Interviewer: The target is the large ribosomal subunit protein eL30 from Candidatus Lokiarchaeota, possibly just one domain of it.

Target sequence: MSYKRGQQKLKKRKRTSAKLSFDENKEINVAVKTGKVLLGTKSVLKQLSMGDLKLLILANNAPKQVVDQIKLFNNCLETPVPIFTSKNSSWDLGAVCAKPFWVSTVGILSEGNSSILKVIK

Starting minibinder, 68 residues: SSKEEIIDALFDIILDAMDKILQLKSEVENNGDSTEEEKEKIEKLIEYAKKIFKELMKFIREFAKEDN

Structure prediction before any mutation:
Amino acid sequence: MSYKRGQQKLKKRKRTSAKLSFDENKEINVAVKTGKVLLGTKSVLKQLSMGDLKLLILANNAPKQVVDQIKLFNNCLETPVPIFTSKNSSWDLGAVCAKPFWVSTVGILSEGNSSILKVIK
Amino acid sequence: SSKEEIIDALFDIILDAMDKILQLKSEVENNGDSTEEEKEKIEKLIEYAKKIFKELMKFIREFAKEDN
């Protein structure tokens, strides 16, 4: 019973949302291609120490150690950088970034032509 | 350059120290024999370390932006 009700609401919103919907994967890919993006936990942590990051993106299966490192470094900043947890696993996030390796952490220095920063509230 | 080498060395020291502290916290939290006193000491140590890391990271940021 509840499954059918949820699906019917999704169809109605899907038609309206298709004209206004935000595509996380597209925007990440555009940011990688047209902006300035860091891939990998160590490079992102180093850049956190140096500043100028606008957004941190974590894979939905990022290891607890990686999440803890990012949060600890971020909490040592005067102005913490917003953290967005992607719907993608590290395998999928790597593919979205057009890379042949797994990506658990992405740092956005410049969004380029993307609208990825809209994930910040 | 020597400036970039100094930044990288300092960052590596901070990262290694943070990793060791996080690993110690995990070991204390996951050890069924850990006392509440030991857990409290680790949390206090972490809070002190955060203050030090904040200052070191601030130094890195300012040093990286310095014009020589």
């Amino acid at each position: 019973m509840s499954y059918k009700r949820g699906q019917q609401k999704l169809k109605k919103r899907k038609r309206t949302s298709a004209k206004l919907s935000f595509d996380e994967n597209k925007e990440i890919n555009v940011a990688v291609k047209t902006g300035k993006v860091l891939l990998g936990t160590k490079s992102v942590l180093k850049q956190l120490s140096m500043g100028d990051l606008k957004l941190l993106i974590l894979a939905n299966n990022a290891p607890k150690q990686v999440v803890d490192q990012i949060k600890l470094f971020n909490n040592c900043l005067e102005t913490p950088v917003p953290i967005f947890t992607s719907k993608n696993s590290s395998w999928d996030l790597g593919a979205v970034c057009a890379k042949p390796f797994w990506v658990s952490t992405v740092g956005i220095l410049s969004e380029g032509n993307s609208s990825i920063l809209k994930v910040i509230k | 350059s020597s400036k970039e080498e100094i930044i990288d060395a300092l960052f590596d020291i901070i990262l290694d120290a943070m990793d060791k502290i996080l690993q110690l916290k995990s070991e204390v939290e996951n050890n069924g024999d850990s006392t509440e006193e030991e857990k409290e000491k680790i949390e206090k140590l972490i809070e002190y370390a955060k203050k030090i890391f904040k200052e070191l990271m601030k130094f890195i940021r300012e040093f990286a932006k310095e014009d020589n």

How does it sit?

Designer: Two binder helices lie against a largely helical patch. On the first, Phe11, Leu15, Met18 and Leu22 cover a stretch including target Leu45, Leu72 and Phe73, while Asp8 and Asp12 pair with target Lys46 and Lys42. The second reaches target Ser49, Met50 and Cys76. All structures and outcomes here come from computation, not measurement.

Interviewer: What happens to affinity with K25R/I60L/K65R?

Designer: Predicted affinity rises, making this the baseline. On the second helix, Leu60 trades target Ser49 for the greasier Met50, and Arg65 gains a salt bridge to target Asp52. Either could contribute. Arg25 makes no lasting contact.

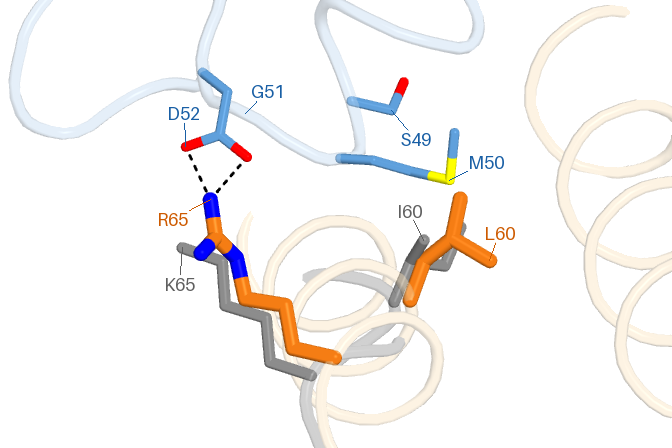
I60L/K65R near target Ser49, Met50 and Asp52, with old side chains gray, new ones orange and target residues blue. These views use one predicted model apiece and draw its polar contacts as dashes; the text counts only contacts that most of the models share.

Interviewer: Does M18F/L22A/R61G/R65Y help or hurt?

Designer: It hurts badly in the prediction, leaving no reliable placement. Binder Met18 and Leu22 had covered target Leu72, Arg61 lay against target Met50, and Arg65 supplied the new salt bridge. The blame can't be divided.

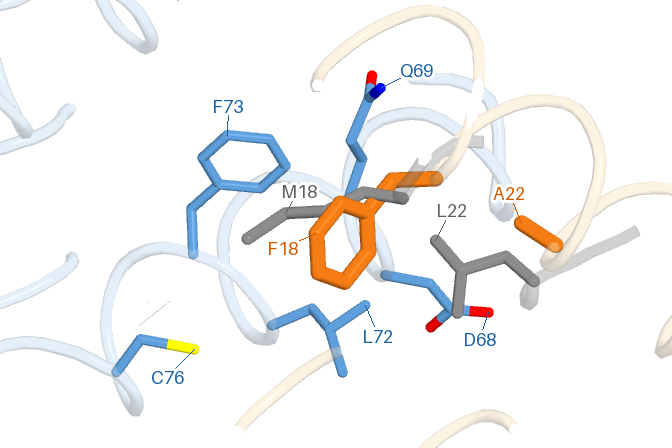
M18F/L22A near target Gln69, Leu72 and Phe73.

Interviewer: Could L24E/K51P/M57L give a tighter hold?

Designer: Yes, a tighter predicted hold, and the baseline takes all three. Leu57 keeps target Phe73 and Cys76 but gives up Ser49 and Leu77, while binder positions 24 and 51 stay off the target. Binder Ile14 leaves Phe73, Met18 gains Cys76, and Arg25 pairs with target Asp68, so a subtle reseating may be responsible.

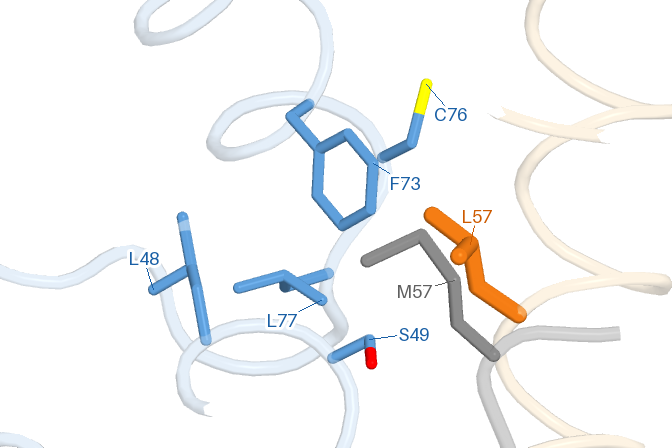
M57L near target Ser49, Phe73, Cys76 and Leu77.

Interviewer: R25L/L57S/L60F/R61P would impair recognition. True?

Designer: True, predicted recognition is severely impaired, with no dependable arrangement. Binder position 25 loses the charge that paired with target Asp68, serine offers little to cover target Phe73, and Pro61 may distort the second helix.

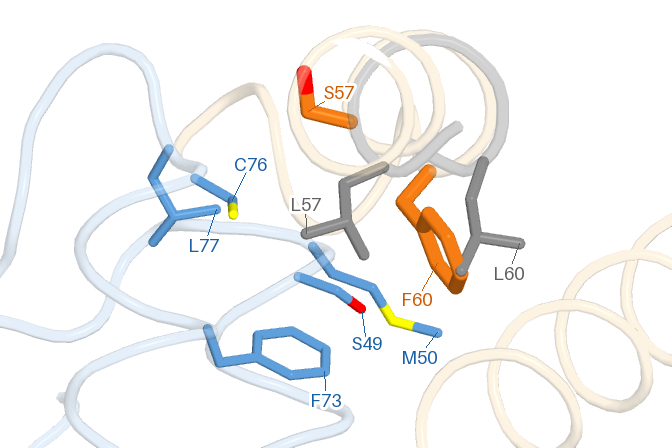
L57S/L60F overlaid on the baseline's pose, near target Ser49, Met50, Phe73 and Cys76.

Interviewer: I'm worried I7G/D12F/L22M might wreck binding. Should I be?

Designer: Yes, binding is predicted to worsen. Phe12 cannot form the salt bridge to target Lys42, and binder Phe11 leaves that lysine too. Met22 loses target Gln69, and Gly7 may loosen the first helix. New hydrogen bonds from binder Arg61 to the target backbone don't compensate.

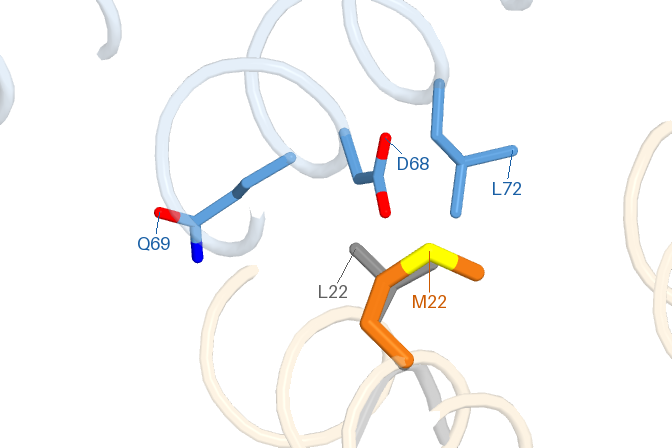
L22M near target Asp68, Gln69 and Leu72.

Interviewer: How does affinity respond to D8W/F11L/L15Q?

Designer: Predicted affinity falls sharply. Trp8 touches target Lys46 without pairing with its charge. Phe11's ring had spanned target Lys42, Leu45, Lys46 and Phe73; Leu11 shifts to Ser49 and Met50. Polar Gln15 lands on target Leu45 and Phe73, probably a poor match.

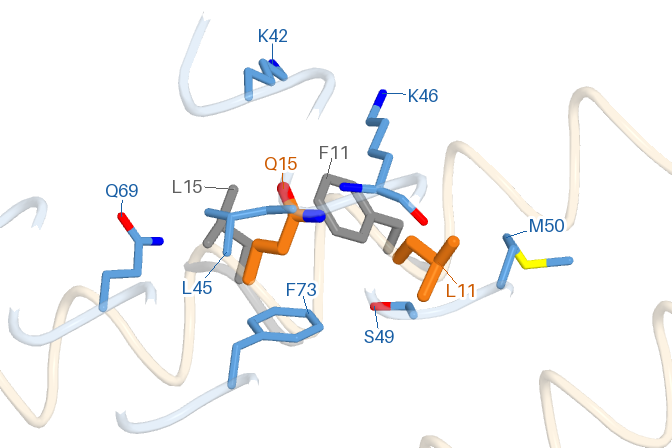
F11L/L15Q near target Lys42, Leu45, Lys46 and Phe73.

Interviewer: Does M18Y/L22I/R61F/R65G help or hurt?

Designer: It hurts greatly, and the model finds no convincing fit. Flexible Met18 had nestled against target Leu72, Phe73 and Cys76, where a ring may be awkward. But both rounds with an aromatic there also change binder positions 22, 61 and 65.

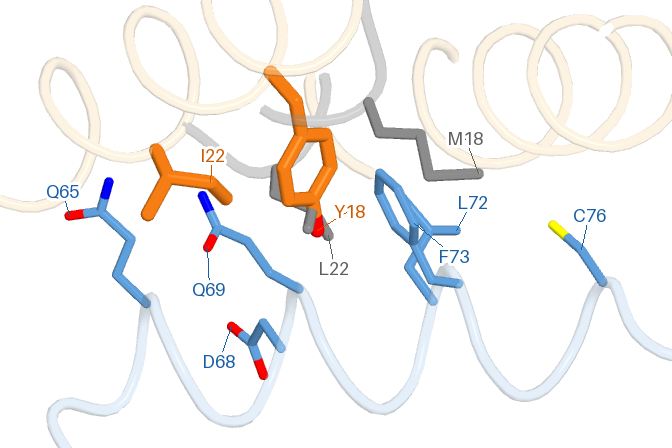
M18Y/L22I near target Gln69, Leu72, Phe73 and Cys76.

Interviewer: Could D12N/L57F/K58R tighten the hold?

Designer: No, the predicted hold stays similar, so the baseline stands. Asn12 keeps a hydrogen bond to target Lys42 in place of the salt bridge. Phe57 adds target Ser49 and Leu77, and Arg58 pairs with target Glu78. Gains and losses may cancel.

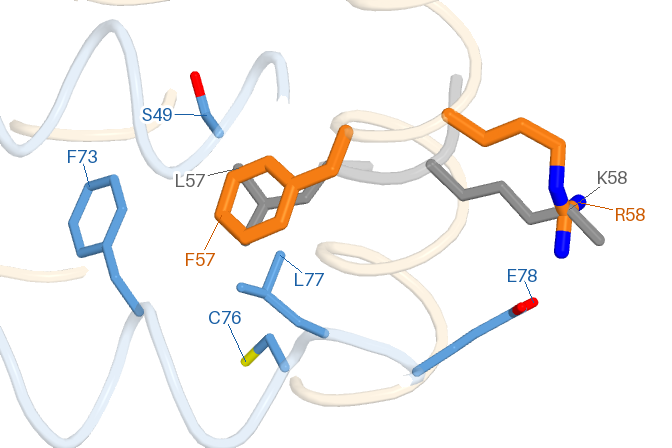
L57F/K58R near target Phe73, Cys76, Leu77 and Glu78.

Interviewer: D8Y/E29D/R61K would impair recognition. True?

Designer: Not true; predicted recognition stays steady, and the baseline is unchanged. Tyr8 rests on target Lys46, shorter Asp29 no longer reaches target Lys64, and Lys61 still lies against target Met50. Two salt bridges go, so neither seems essential.

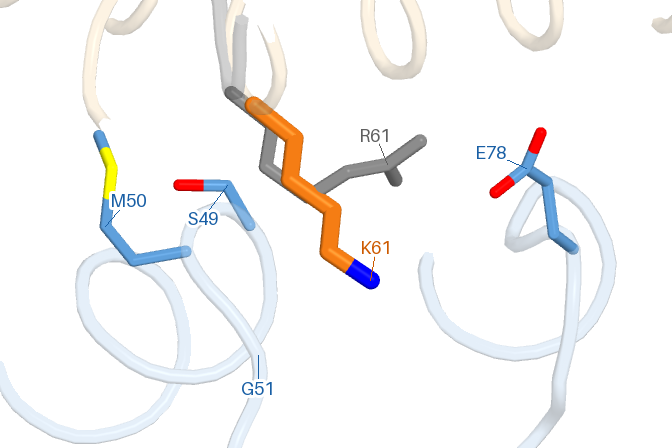
R61K near target Ser49, Met50 and Glu78.

Interviewer: Should I worry about L22N/K54I/R65D?

Designer: Yes, binding is expected to weaken. Asp65 loses target Asp52, now a like charge. Asn22 hydrogen-bonds to the backbone of target Asp68 but puts a polar group against Leu72. Ile54 keeps target Cys76, while binder Arg25 loses its salt bridge and Lys50 leaves Leu72.

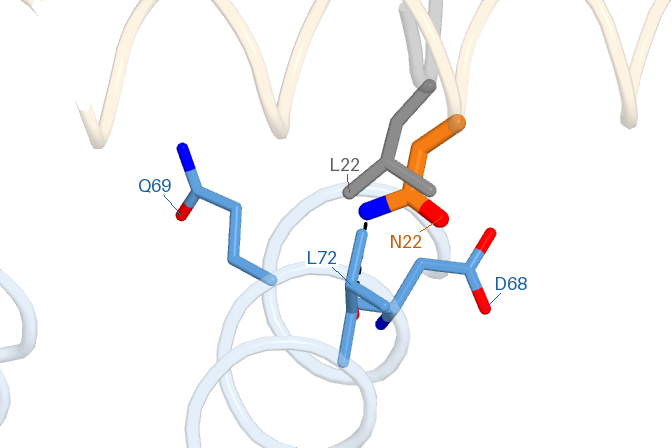
L22N near target Asp68, Gln69 and Leu72.

Interviewer: What happens to affinity with M18L/F53M/L57K?

Designer: Predicted affinity drops steeply, with no trustworthy pose. All three original side chains touched target Cys76. Lys57 would also bring a charge against target Phe73, a plausible but unproven cause.

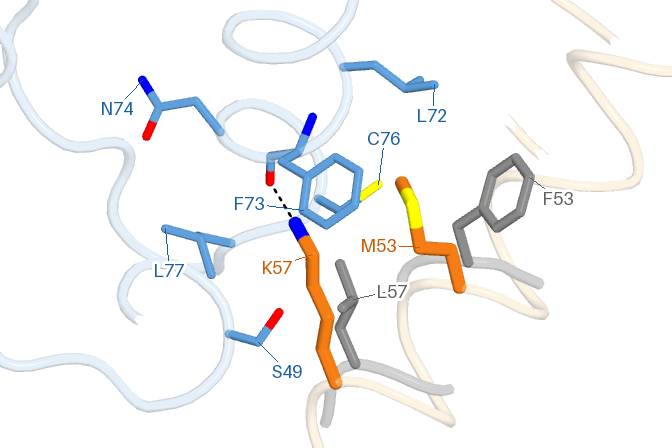
F53M/L57K near target Leu72, Phe73 and Cys76.

Interviewer: Does D12A/K54R/L57H/R65W help or hurt?

Designer: It hurts heavily, by prediction. Ala12 and Trp65 forfeit the salt bridges to target Lys42 and Asp52. His57 hydrogen-bonds to target Ser49 but leaves Cys76, which Arg54 still touches. That bond, and one from Trp65 to the target backbone, apparently can't cover the losses.

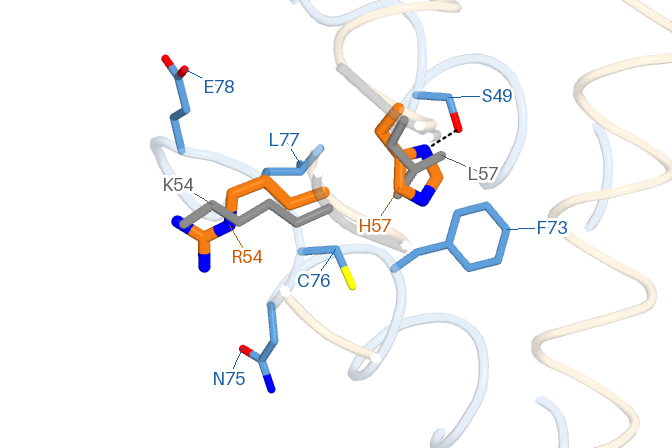
K54R/L57H near target Ser49, Phe73 and Cys76.

Interviewer: Could I7V/D19N/L57V/R61W give a tighter hold?

Designer: No, a much looser predicted hold. Val7 loses a faint touch on target Met50, Asn19 keeps target Gln69, and Trp61 spreads over target Ser49 to Gly51. Shorter Val57 loses target Cys76, as do binder Met18, Lys50 and Phe53. Uncovering that spot may be the main cost.

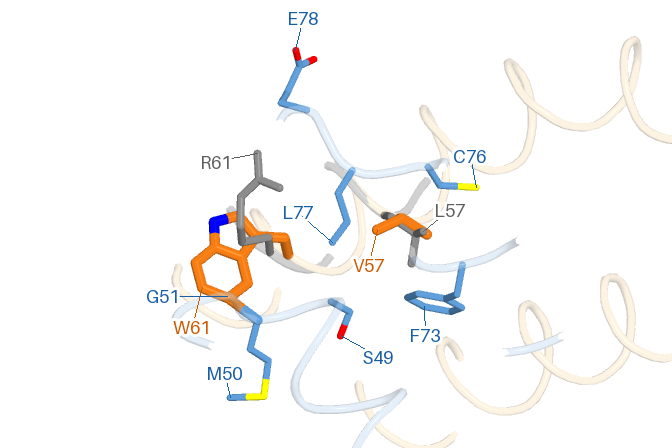
L57V/R61W near target Ser49, Met50, Phe73 and Cys76.

Interviewer: D19N/F53W/R61K/N68Q would impair recognition. True?

Designer: Not true; predicted recognition improves, and this becomes the baseline. Trp53's larger ring keeps target Cys76 and adds Leu72. Asn19 retains its hydrogen bond to target Gln69 and fits closer against it. Lys61 keeps target Met50, and binder Gln68 stays clear. Binder Leu15 and Lys58 also settle against target Leu45 and Glu78. Trp53 is an appealing explanation, but it isn't tested alone.

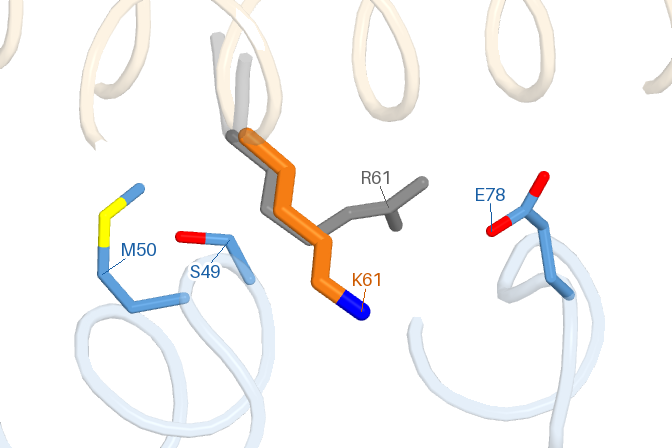
R61K near target Ser49, Met50 and Glu78.

Interviewer: I'm worried K50E/L60H/A64R might wreck binding. Should I be?

Designer: Yes, predicted binding is far worse. Glu50 keeps target Leu72 but loses Cys76. His60 leaves target Met50 and only grazes Ser49, while bulky Arg64 stays on Met50. Binder Asn19 and Lys58 lose packing too, suggesting a wider shift.

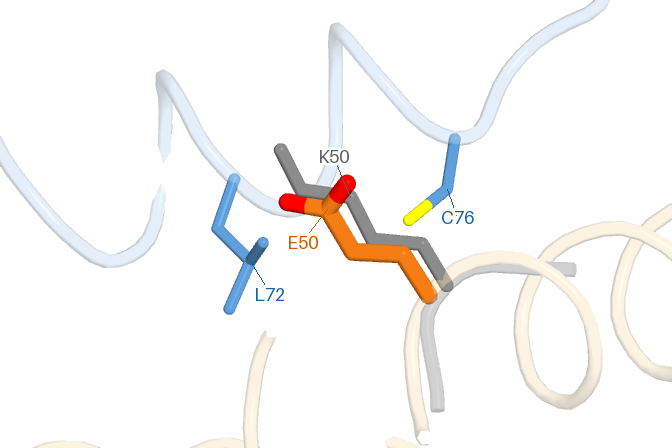
K50E near target Leu72 and Cys76.

Interviewer: What does L22F/E29M/K58R/L60G do to affinity?

Designer: Predicted affinity plunges, and no credible docking emerges. Gly60 has no side chain for target Met50, Phe22 may crowd target Leu72, and Met29 cannot pair with target Lys64. Arg58 appeared in a neutral round, so it is less suspect.

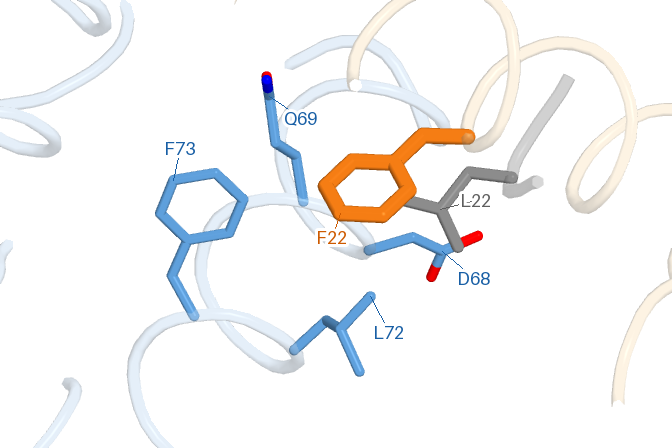
L22F near target Asp68, Gln69 and Leu72.

Interviewer: Which design comes out best?

Designer: The one combining K25R/I60L/K65R, L24E/K51P/M57L and D19N/F53W/R61K/N68Q. It is predicted to bind far better than the start, with a confidently modelled interface.

Final sequence: SSKEEIIDALFDIILDAMNKILQERSEVENNGDSTEEEKEKIEKLIEYAKPIWKELLKFLKEFAREDQ

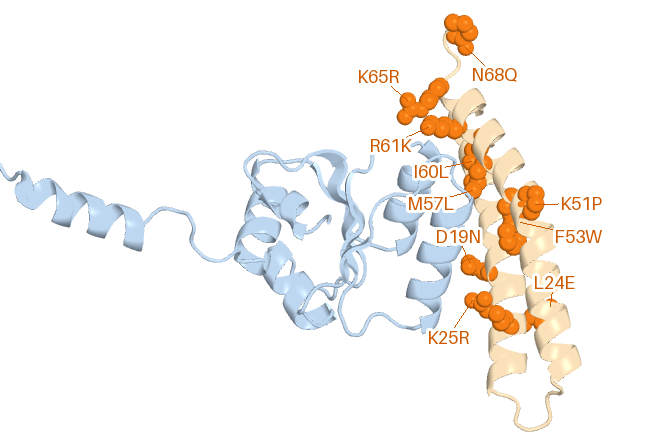
The final complex, with the target pale blue, the binder pale orange and side chains that differ from the start as orange spheres.

Interviewer: What does this target want from a binder?

Designer: The predictions favor hydrophobic cover over target Leu45, Leu72, Phe73 and Cys76, supplied by binder Phe11, Leu15, Met18, Leu22, Trp53 and Leu57. Position 57 seems to need a sizeable nonpolar side chain: leucine, methionine or phenylalanine. Target Met50 suits binder Leu60, with a long lysine or arginine at 61.

At the rim, they favor binder Arg65 facing target Asp52, Arg25 facing target Asp68, a side chain at binder 12 that can hydrogen-bond to target Lys42, and Asn19 against target Gln69. The salt bridges from binder 8 and 29 look more negotiable.

Avoid small or polar residues at binder 57 and 60, polar ones at 15 and 22, rings at 18 and 22, and anything that uncovers target Cys76. Since the replacements come in groups, each of these preferences remains an inference.